Student: The target is a helix-turn-helix domain protein from Microscilla, with this sequence: MEKKELLKIVKQLRKSHGFTQQQMATKLGWGKQSYERLENGRTQAFDLDEITSIAQIFQLTATEMMEYHAPHGQVKTLLKEGIALFRESSQLFQEAQQKIDEAERLLNNLETKEA

The starting minibinder is: SIPAELIAFAQSRIAVAAALIAGLRALGDDDDETRATIPPTQTSMRLWAEFIAMVQRVAEDARILRPRARERARRGDPESQRLLRLLGN

Modelled complex:
């Protein structure tokens, strides 16, 4: 992954969480200008420790942050969570289906007796 | 009515699932994890559709046979009494 792409992700995550650059710096234990220079691409290179520390602020591993695609990544996560909830609710459906199966059986018995 | 409410609920569940799948496909991110969530979800949607068809069949049979069930329940038939409770009468 290129540095410019990773910095774009970091900026998007910061803004989506409502954090200022000062708040990010405080969370990292850095000076405001040190964080500002990093986010604006004024540093030479990322190291793994910096990537990991930034990702932890957003409750991500370094790998998860590098693979993040906001807003698509946030929307994708929400859509996958919605699908999981749909499948869970479909499992609770079995009781309703059992009641309808019983009604069908009773109706068939009633029809046969009338014949 | 109870049958209409069950059908509307099931149709709403199917529509939500279809919209979620369409949203994932529209993003164009096609990793293995995302692809793997779709077939089980489509299976669940099919089960809801089968439920709708079953409710529709049962509702029509109940419409035709309800007077008979009521007469037999009045005479004490426990199966007819149970049927009427399930149908919401």
């Amino acid at each position: 992954m290129e540095k410019k792409e990773l910095l774009k992700i970091v900026k998007q995550l910061r803004k989506s969480h409502g954090f200022t650059q000062q708040q990010m710096a405080t969370k990292l234990g850095w000076g405001k200008q040190s964080y500002e220079r990093l986010e604006n691409g004024r540093t030479q290179a990322f190291d793994l420790d910096e990537i990991t520390s930034i990702a932890q602020i957003f409750q991500l591993t370094a790998t998860e942050m590098m693979e993040y695609h906001a807003p698509h990544g946030q929307v994708k996560t929400l859509l996958k969570e919605g699908i999981a909830l749909f499948r869970e609710s479909s499992q609770l459906f079995q009781e309703a289906q059992q009641k309808i199966d019983e009604a069908e059986r009773l109706l068939n018995n009633l029809e046969t007796k009338e014949a | 009515s109870i049958p209409a409410e069950l059908i509307a609920f099931a149709q709403s569940r199917i529509a939500v699932a279809a919209a979620l799948i369409a949203g994932l496909r529209a993003l164009g991110d096609d990793d293995d994890e995302t692809r793997a969530t779709i077939p089980p979800t489509q299976t669940s949607m099919r089960l809801w559709a089968e439920f709708i068809a079953m409710v529709q069949r049962v509702a029509e049979d109940a419409r035709i046979l309800r007077p008979r069930a009521r007469e037999r329940a009045r005479r004490g038939d426990p199966e007819s009494q149970r049927l009427l409770r399930l149908l919401g009468n």

Tutor: Every structure and every verdict on binding here comes from computation, not from experiment.

Student: What does Asp29Leu + Ala69Lys do to the binder?

Tutor: It scores below the start, which remains the current lead. A loop loses an acid and helix 2 gains a positive charge, but neither design can be placed reliably on the target, so contacts offer no explanation.

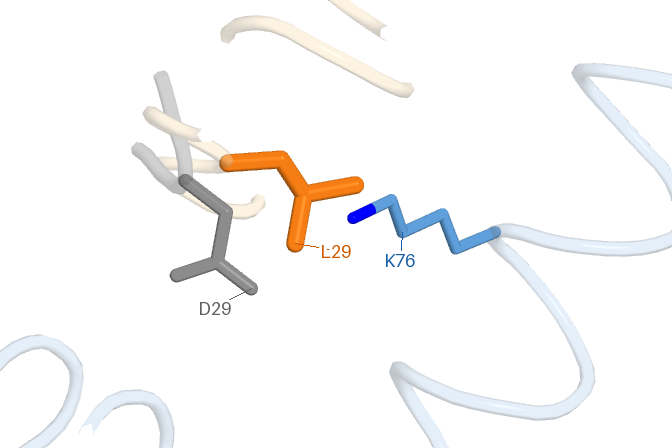
Asp29Leu near target Lys76, with the old binder overlaid on the new pose, the old side chain gray, the new one orange and the target blue. In every panel, a dashed line is a polar contact in that particular model; the text goes by what most predictions agree on, which may be fewer bonds.

Student: And Met45Gln + Trp48Ser?

Tutor: The modelled interaction gets weaker, so we keep the start. Two hydrophobic side chains on helix 2 become polar, but the binding geometry is still too uncertain to say why that matters.

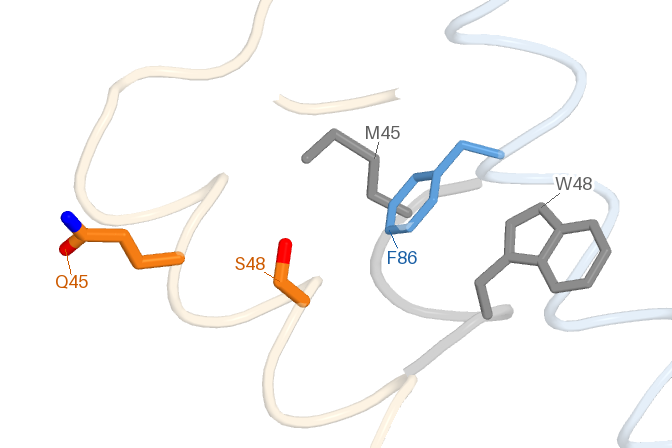
Trp48Ser and Met45Gln near target Phe86, with the old binder overlaid on the new pose.

Student: What about Met54Lys + Ala62Tyr?

Tutor: This step is predicted to boost binding greatly and becomes the current lead. The binder now has a well-defined placement. On helix 2, Lys54 lies against target Ile100 and forms a salt bridge with target Asp101, while Tyr62 rests on target Leu107. Lysine offers both a hydrocarbon stem and a charged tip, and tyrosine reaches much farther than alanine. Both plausibly help, though their contributions can't be separated.

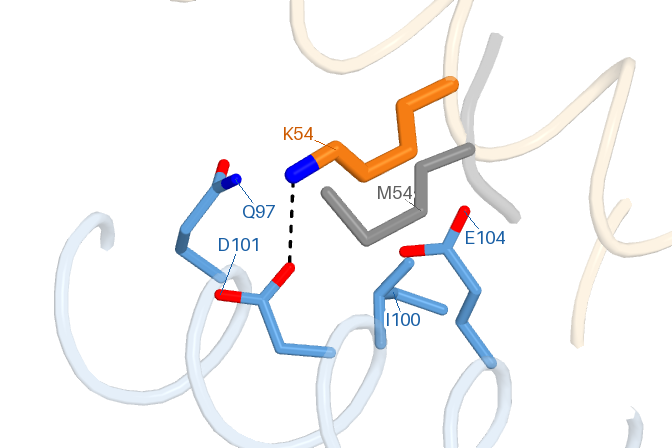
Met54Lys with target Gln97, Ile100, Asp101 and Glu104.

Student: How does Asp31Gln + Leu47Tyr compare with that?

Tutor: It scores about level, and isn't kept. Loop position 31 trades a salt bridge with target Lys76 for a hydrogen bond, and tyrosine at 47 on helix 2 meets target Phe93 as leucine did. Each replacement seems to do a comparable job.

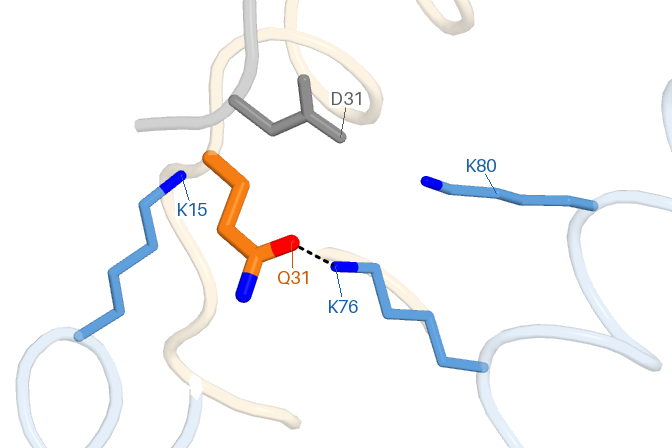
Asp31Gln with target Lys15, Lys76 and Lys80.

Student: What happens with Glu33His + Glu79Asp?

Tutor: Predicted binding hardly moves, and the current lead stands. His33 on helix 2 loses glutamate's salt bridge to target Lys80. On helix 3, the shorter Asp79 still touches target Leu106 but no longer bonds to target Asn109 or Lys113. Binder Asp31 and Thr34 pick up target Lys80, which may compensate.

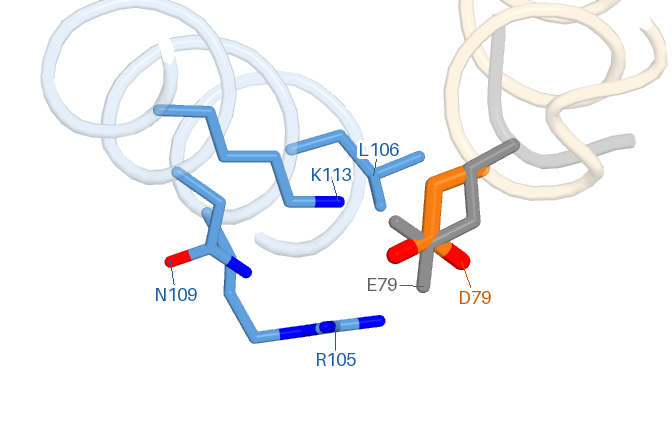
Glu79Asp with target Arg105, Leu106, Asn109 and Lys113.

Student: And Leu6Lys + Ala17Gly, on helix 1?

Tutor: That pair is predicted to diminish binding and is dropped. Leu6 sat against target Ile100, whereas lysine finds no lasting partner. Ala17 touched target Phe86, which glycine only grazes. Lost hydrophobic contact is a likely cause, and glycine can also destabilize a helix.

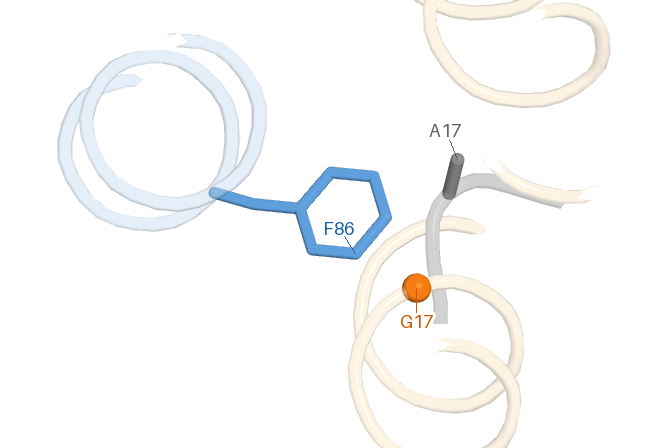
Ala17Gly with target Phe86.

Student: What does Pro40Glu + Thr41Leu do?

Tutor: The modelled interaction gets stronger, making this the current lead. Pro40 simply rested against target Arg87, while glutamate forms a salt bridge with it. Thr41 touched target Ile83 and Phe86; leucine concentrates on that aromatic ring, joined by binder Val16 and Leu20. Charge pairing, better cover for the ring and removing a proline from helix 2 could all contribute.

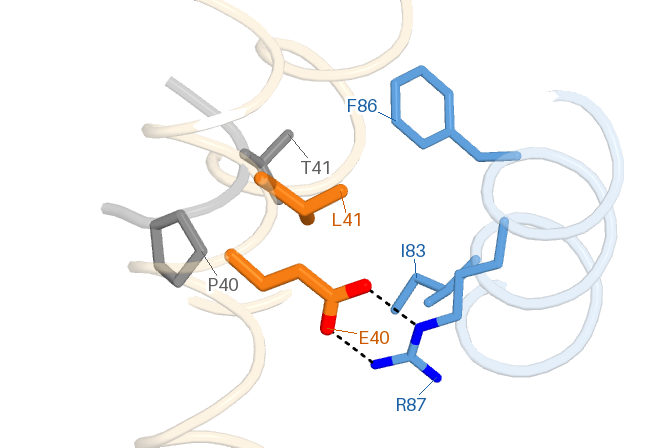
Thr41Leu and Pro40Glu with target Ile83, Phe86 and Arg87.

Student: How about Leu20Ser + Ala69Leu?

Tutor: It scores far below the current lead, so neither mutation stays. Leu20 on helix 1 spanned target Gly82, Ile83 and Phe86, but small, polar serine reaches only the isoleucine. On helix 2, Leu69 presses on target Leu110, which alanine just brushed, while binder Arg68 loses its packing and backbone hydrogen bond there. The cost could come from uncovering a hydrophobic patch, displacing that arginine, or both.

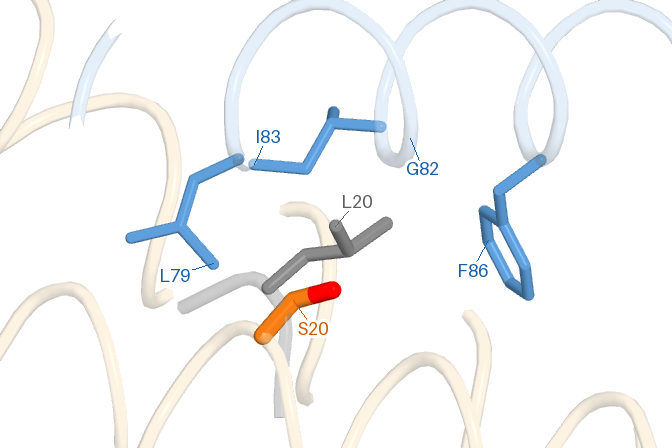
Leu20Ser with target Leu79, Gly82, Ile83 and Phe86.

Student: And Ser44Leu + Phe51Ala, on helix 2?

Tutor: The modelled interaction weakens, and the current lead holds. Position 44 touches target Phe86 either way. Phe51 covered target Phe93, Ala96, Gln97 and Ile100, and alanine retains only the first. Losing so much bulk may leave a gap, although leucine at 44 could share the blame.

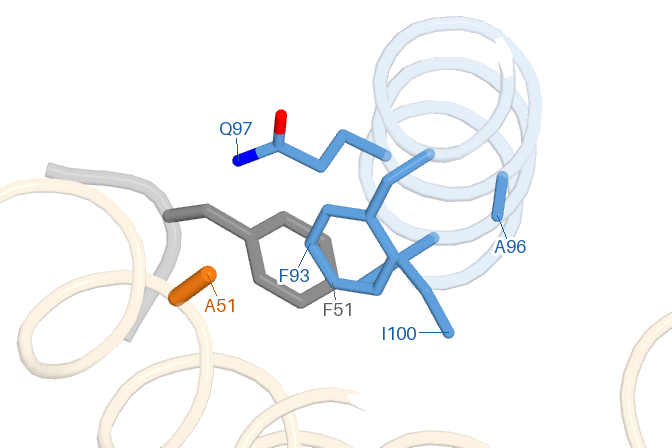
Phe51Ala with target Phe93, Ala96, Gln97 and Ile100.

Student: What comes of Leu47Glu + Ala49Pro?

Tutor: Predicted binding is essentially unchanged, and the pair is set aside. Leu47 lay against target Phe93, while glutamate only skims it and target Gln97. Position 49 has no persistent target contact in either form. Proline usually strains a helix, and the contacts don't explain why helix 2 tolerates it here.

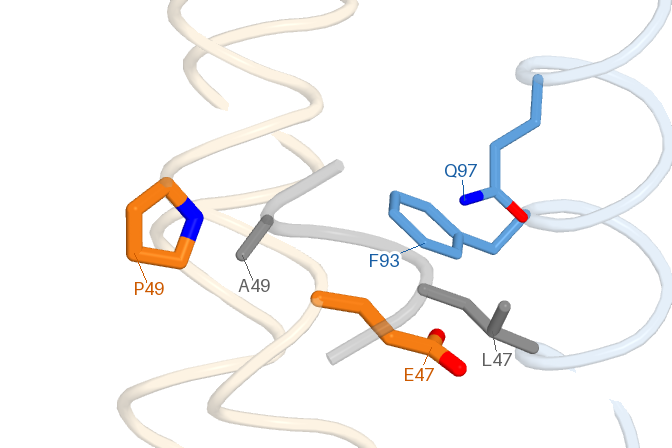
Leu47Glu and Ala49Pro with target Phe93 and Gln97.

Student: What about Asp61Ile + Arg82Ile?

Tutor: It roughly ties with the current lead, which stays. On helix 2, Ile61 settles against target Leu107, which aspartate hardly reached. On helix 3, Ile82 keeps arginine's contact with target Leu106 but gives up its salt bridge to target Glu102. The gain and loss may cancel.

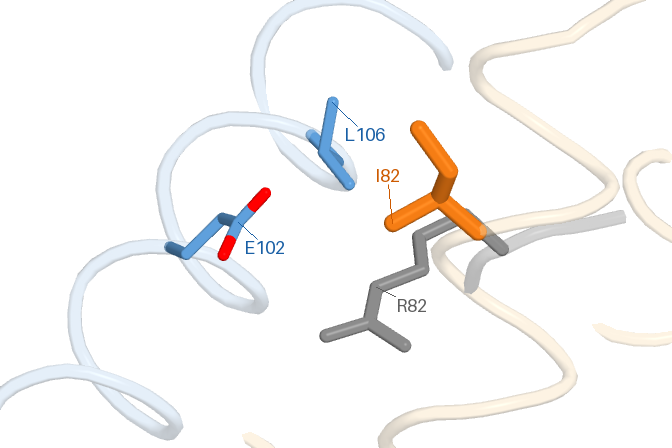
Arg82Ile with target Glu102 and Leu106.

Student: And Val58Ile + Leu87Arg?

Tutor: This step is predicted to diminish binding sharply and is discarded. Val58 on helix 2 touched target Glu104, and Leu87 on helix 3 touched target Ala103; the variant has no dependable placement at all. A long, charged arginine may fit badly against that alanine, or isoleucine's extra carbon may crowd the interface.

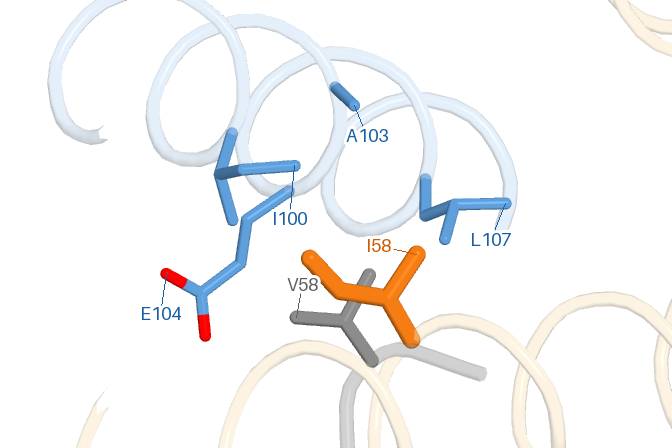
Val58Ile with target Ile100, Ala103, Glu104 and Leu107.

Student: How does Thr37Trp + Phe51Leu fare?

Tutor: It scores above the current lead and takes its place. On helix 2, Thr37 touched target Ile83, and tryptophan's broad ring adds target Lys80. Leu51 keeps target Phe93 and Gln97 but lets go of target Ala96 and Ile100. Meanwhile binder Leu6 reaches target Ala96, and binder Lys54 gains a salt bridge to target Glu104. So position 51 needn't be aromatic, and leucine may supply bulk that alanine lacked, but neither mutation can claim the gain alone.

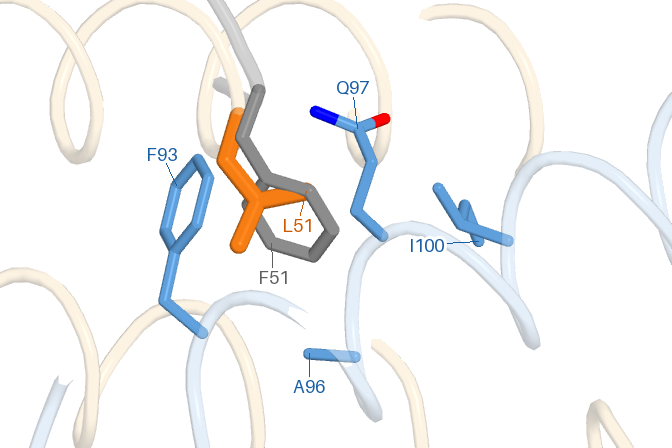
Phe51Leu with target Phe93, Ala96, Gln97 and Ile100.

Student: What does Leu6Met + Trp48Asn do?

Tutor: The modelled interaction stays about as strong, and neither mutation is adopted. Met6 loosens leucine's contact with target Ala96. Asn48 keeps tryptophan's contact with target Phe93 but loses target Ser89. New contacts from binder Phe9 to target Phe93 and binder Arg13 to target Phe86 may make up the difference.

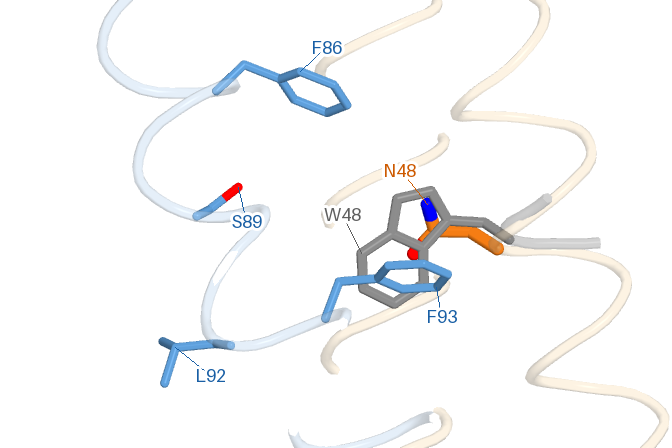
Trp48Asn with target Phe86, Ser89, Leu92 and Phe93.

Student: And Val58Ile + Leu83Arg?

Tutor: The modelled interaction gets much weaker, leaving the current lead in place. Val58 lay against target Ile100 and Glu104, and Leu83 on helix 3 nestled among target Ala103, Leu106 and Leu107. The variant can't be positioned with confidence. A charge probably suits that hydrophobic patch poorly, though the effect of Val58Ile is again not isolated.

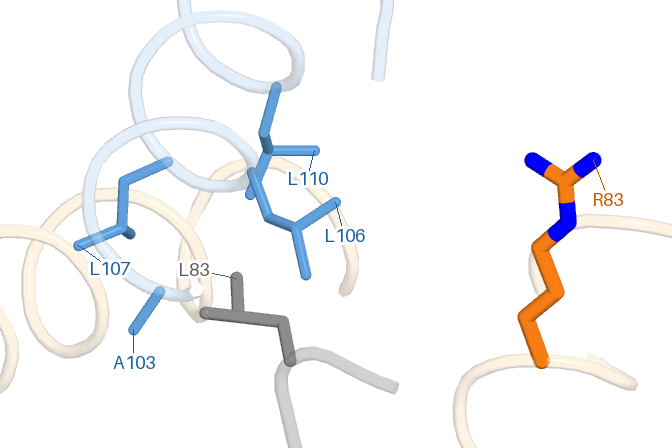
Leu83Arg with target Ala103, Leu106, Leu107 and Leu110, with the variant overlaid on the earlier pose.

Student: What about Trp48Ser + Leu83Arg?

Tutor: It scores far below the current lead and is dropped. Ser48 keeps target Phe93 but loses target Ser89. Arg83 leaves leucine's patch for target Leu110, Lys113 and Glu114, forming a salt bridge with the glutamate. Both steps containing Leu83Arg fare badly, suggesting that new polar contacts can't replace the hydrophobic fit. Still, Trp48Ser was also in an earlier losing pair and may contribute.

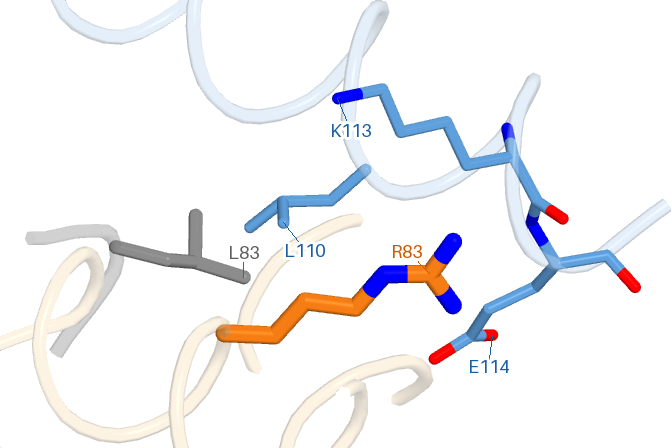
Leu83Arg with target Leu110, Lys113 and Glu114, with the old binder overlaid on the new pose.

Student: And Asp31Glu + Glu79Asp?

Tutor: There is little predicted change, so the current lead remains. Both mutations preserve charge, yet Glu31 loses the salt bridge to target Lys76, and Asp79 loses the bonds to target Asn109 and Lys113 while still touching target Leu106. Those polar links appear to count for little, perhaps because water competes for them.

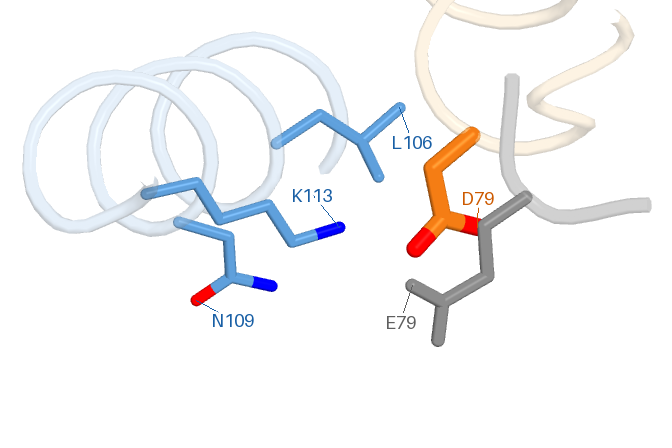
Glu79Asp with target Leu106, Asn109 and Lys113.

Student: Which design is best overall?

Tutor: The one carrying Met54Lys + Ala62Tyr, Pro40Glu + Thr41Leu and Thr37Trp + Phe51Leu. It scores far above the start and has a confidently predicted interface. Its sequence is: SIPAELIAFAQSRIAVAAALIAGLRALGDDDDETRAWIPELQTSMRLWAELIAKVQRVAEDYRILRPRARERARRGDPESQRLLRLLGN

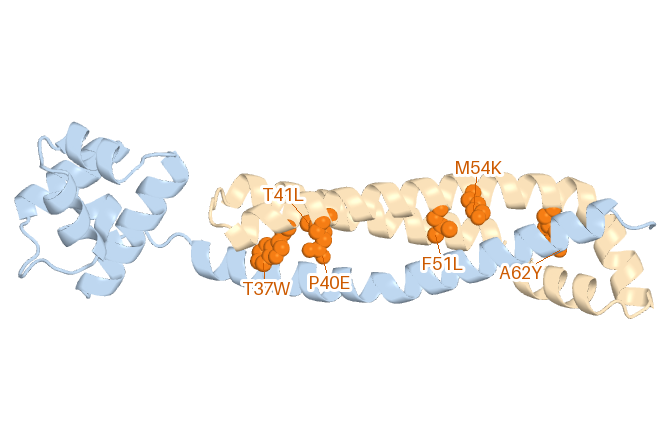
The whole final complex, with the target pale blue, the binder pale orange and the side chains that differ from the start as orange spheres.

Student: So what does this target want from a binder?

Tutor: The predictions favor hydrophobic cover along a long helical face. Binder Ala17, Leu20, Trp37 and Leu41 gather around target Ile83 and Phe86. A sizeable nonpolar residue at binder position 51 meets target Phe93, and binder Val58 meets target Ile100. Farther along, binder Tyr62, Leu83 and Leu87 cover the patch formed by target Ala103, Leu106 and Leu107.

They also favor complementary charges beside that strip: binder Glu40 opposite target Arg87, and binder Lys54 opposite target Asp101 and Glu104. Salt bridges from binder positions 31, 33, 79 and 82 look more dispensable, and position 47 accepts varied side chains.

Because the mutations came in pairs, each single-position lesson is an inference. With that caution, the predictions argue against cutting back the nonpolar side chains at binder positions 17, 20 and 51, and against putting arginine at 83 or 87, where leucine meets the target's hydrophobic surface.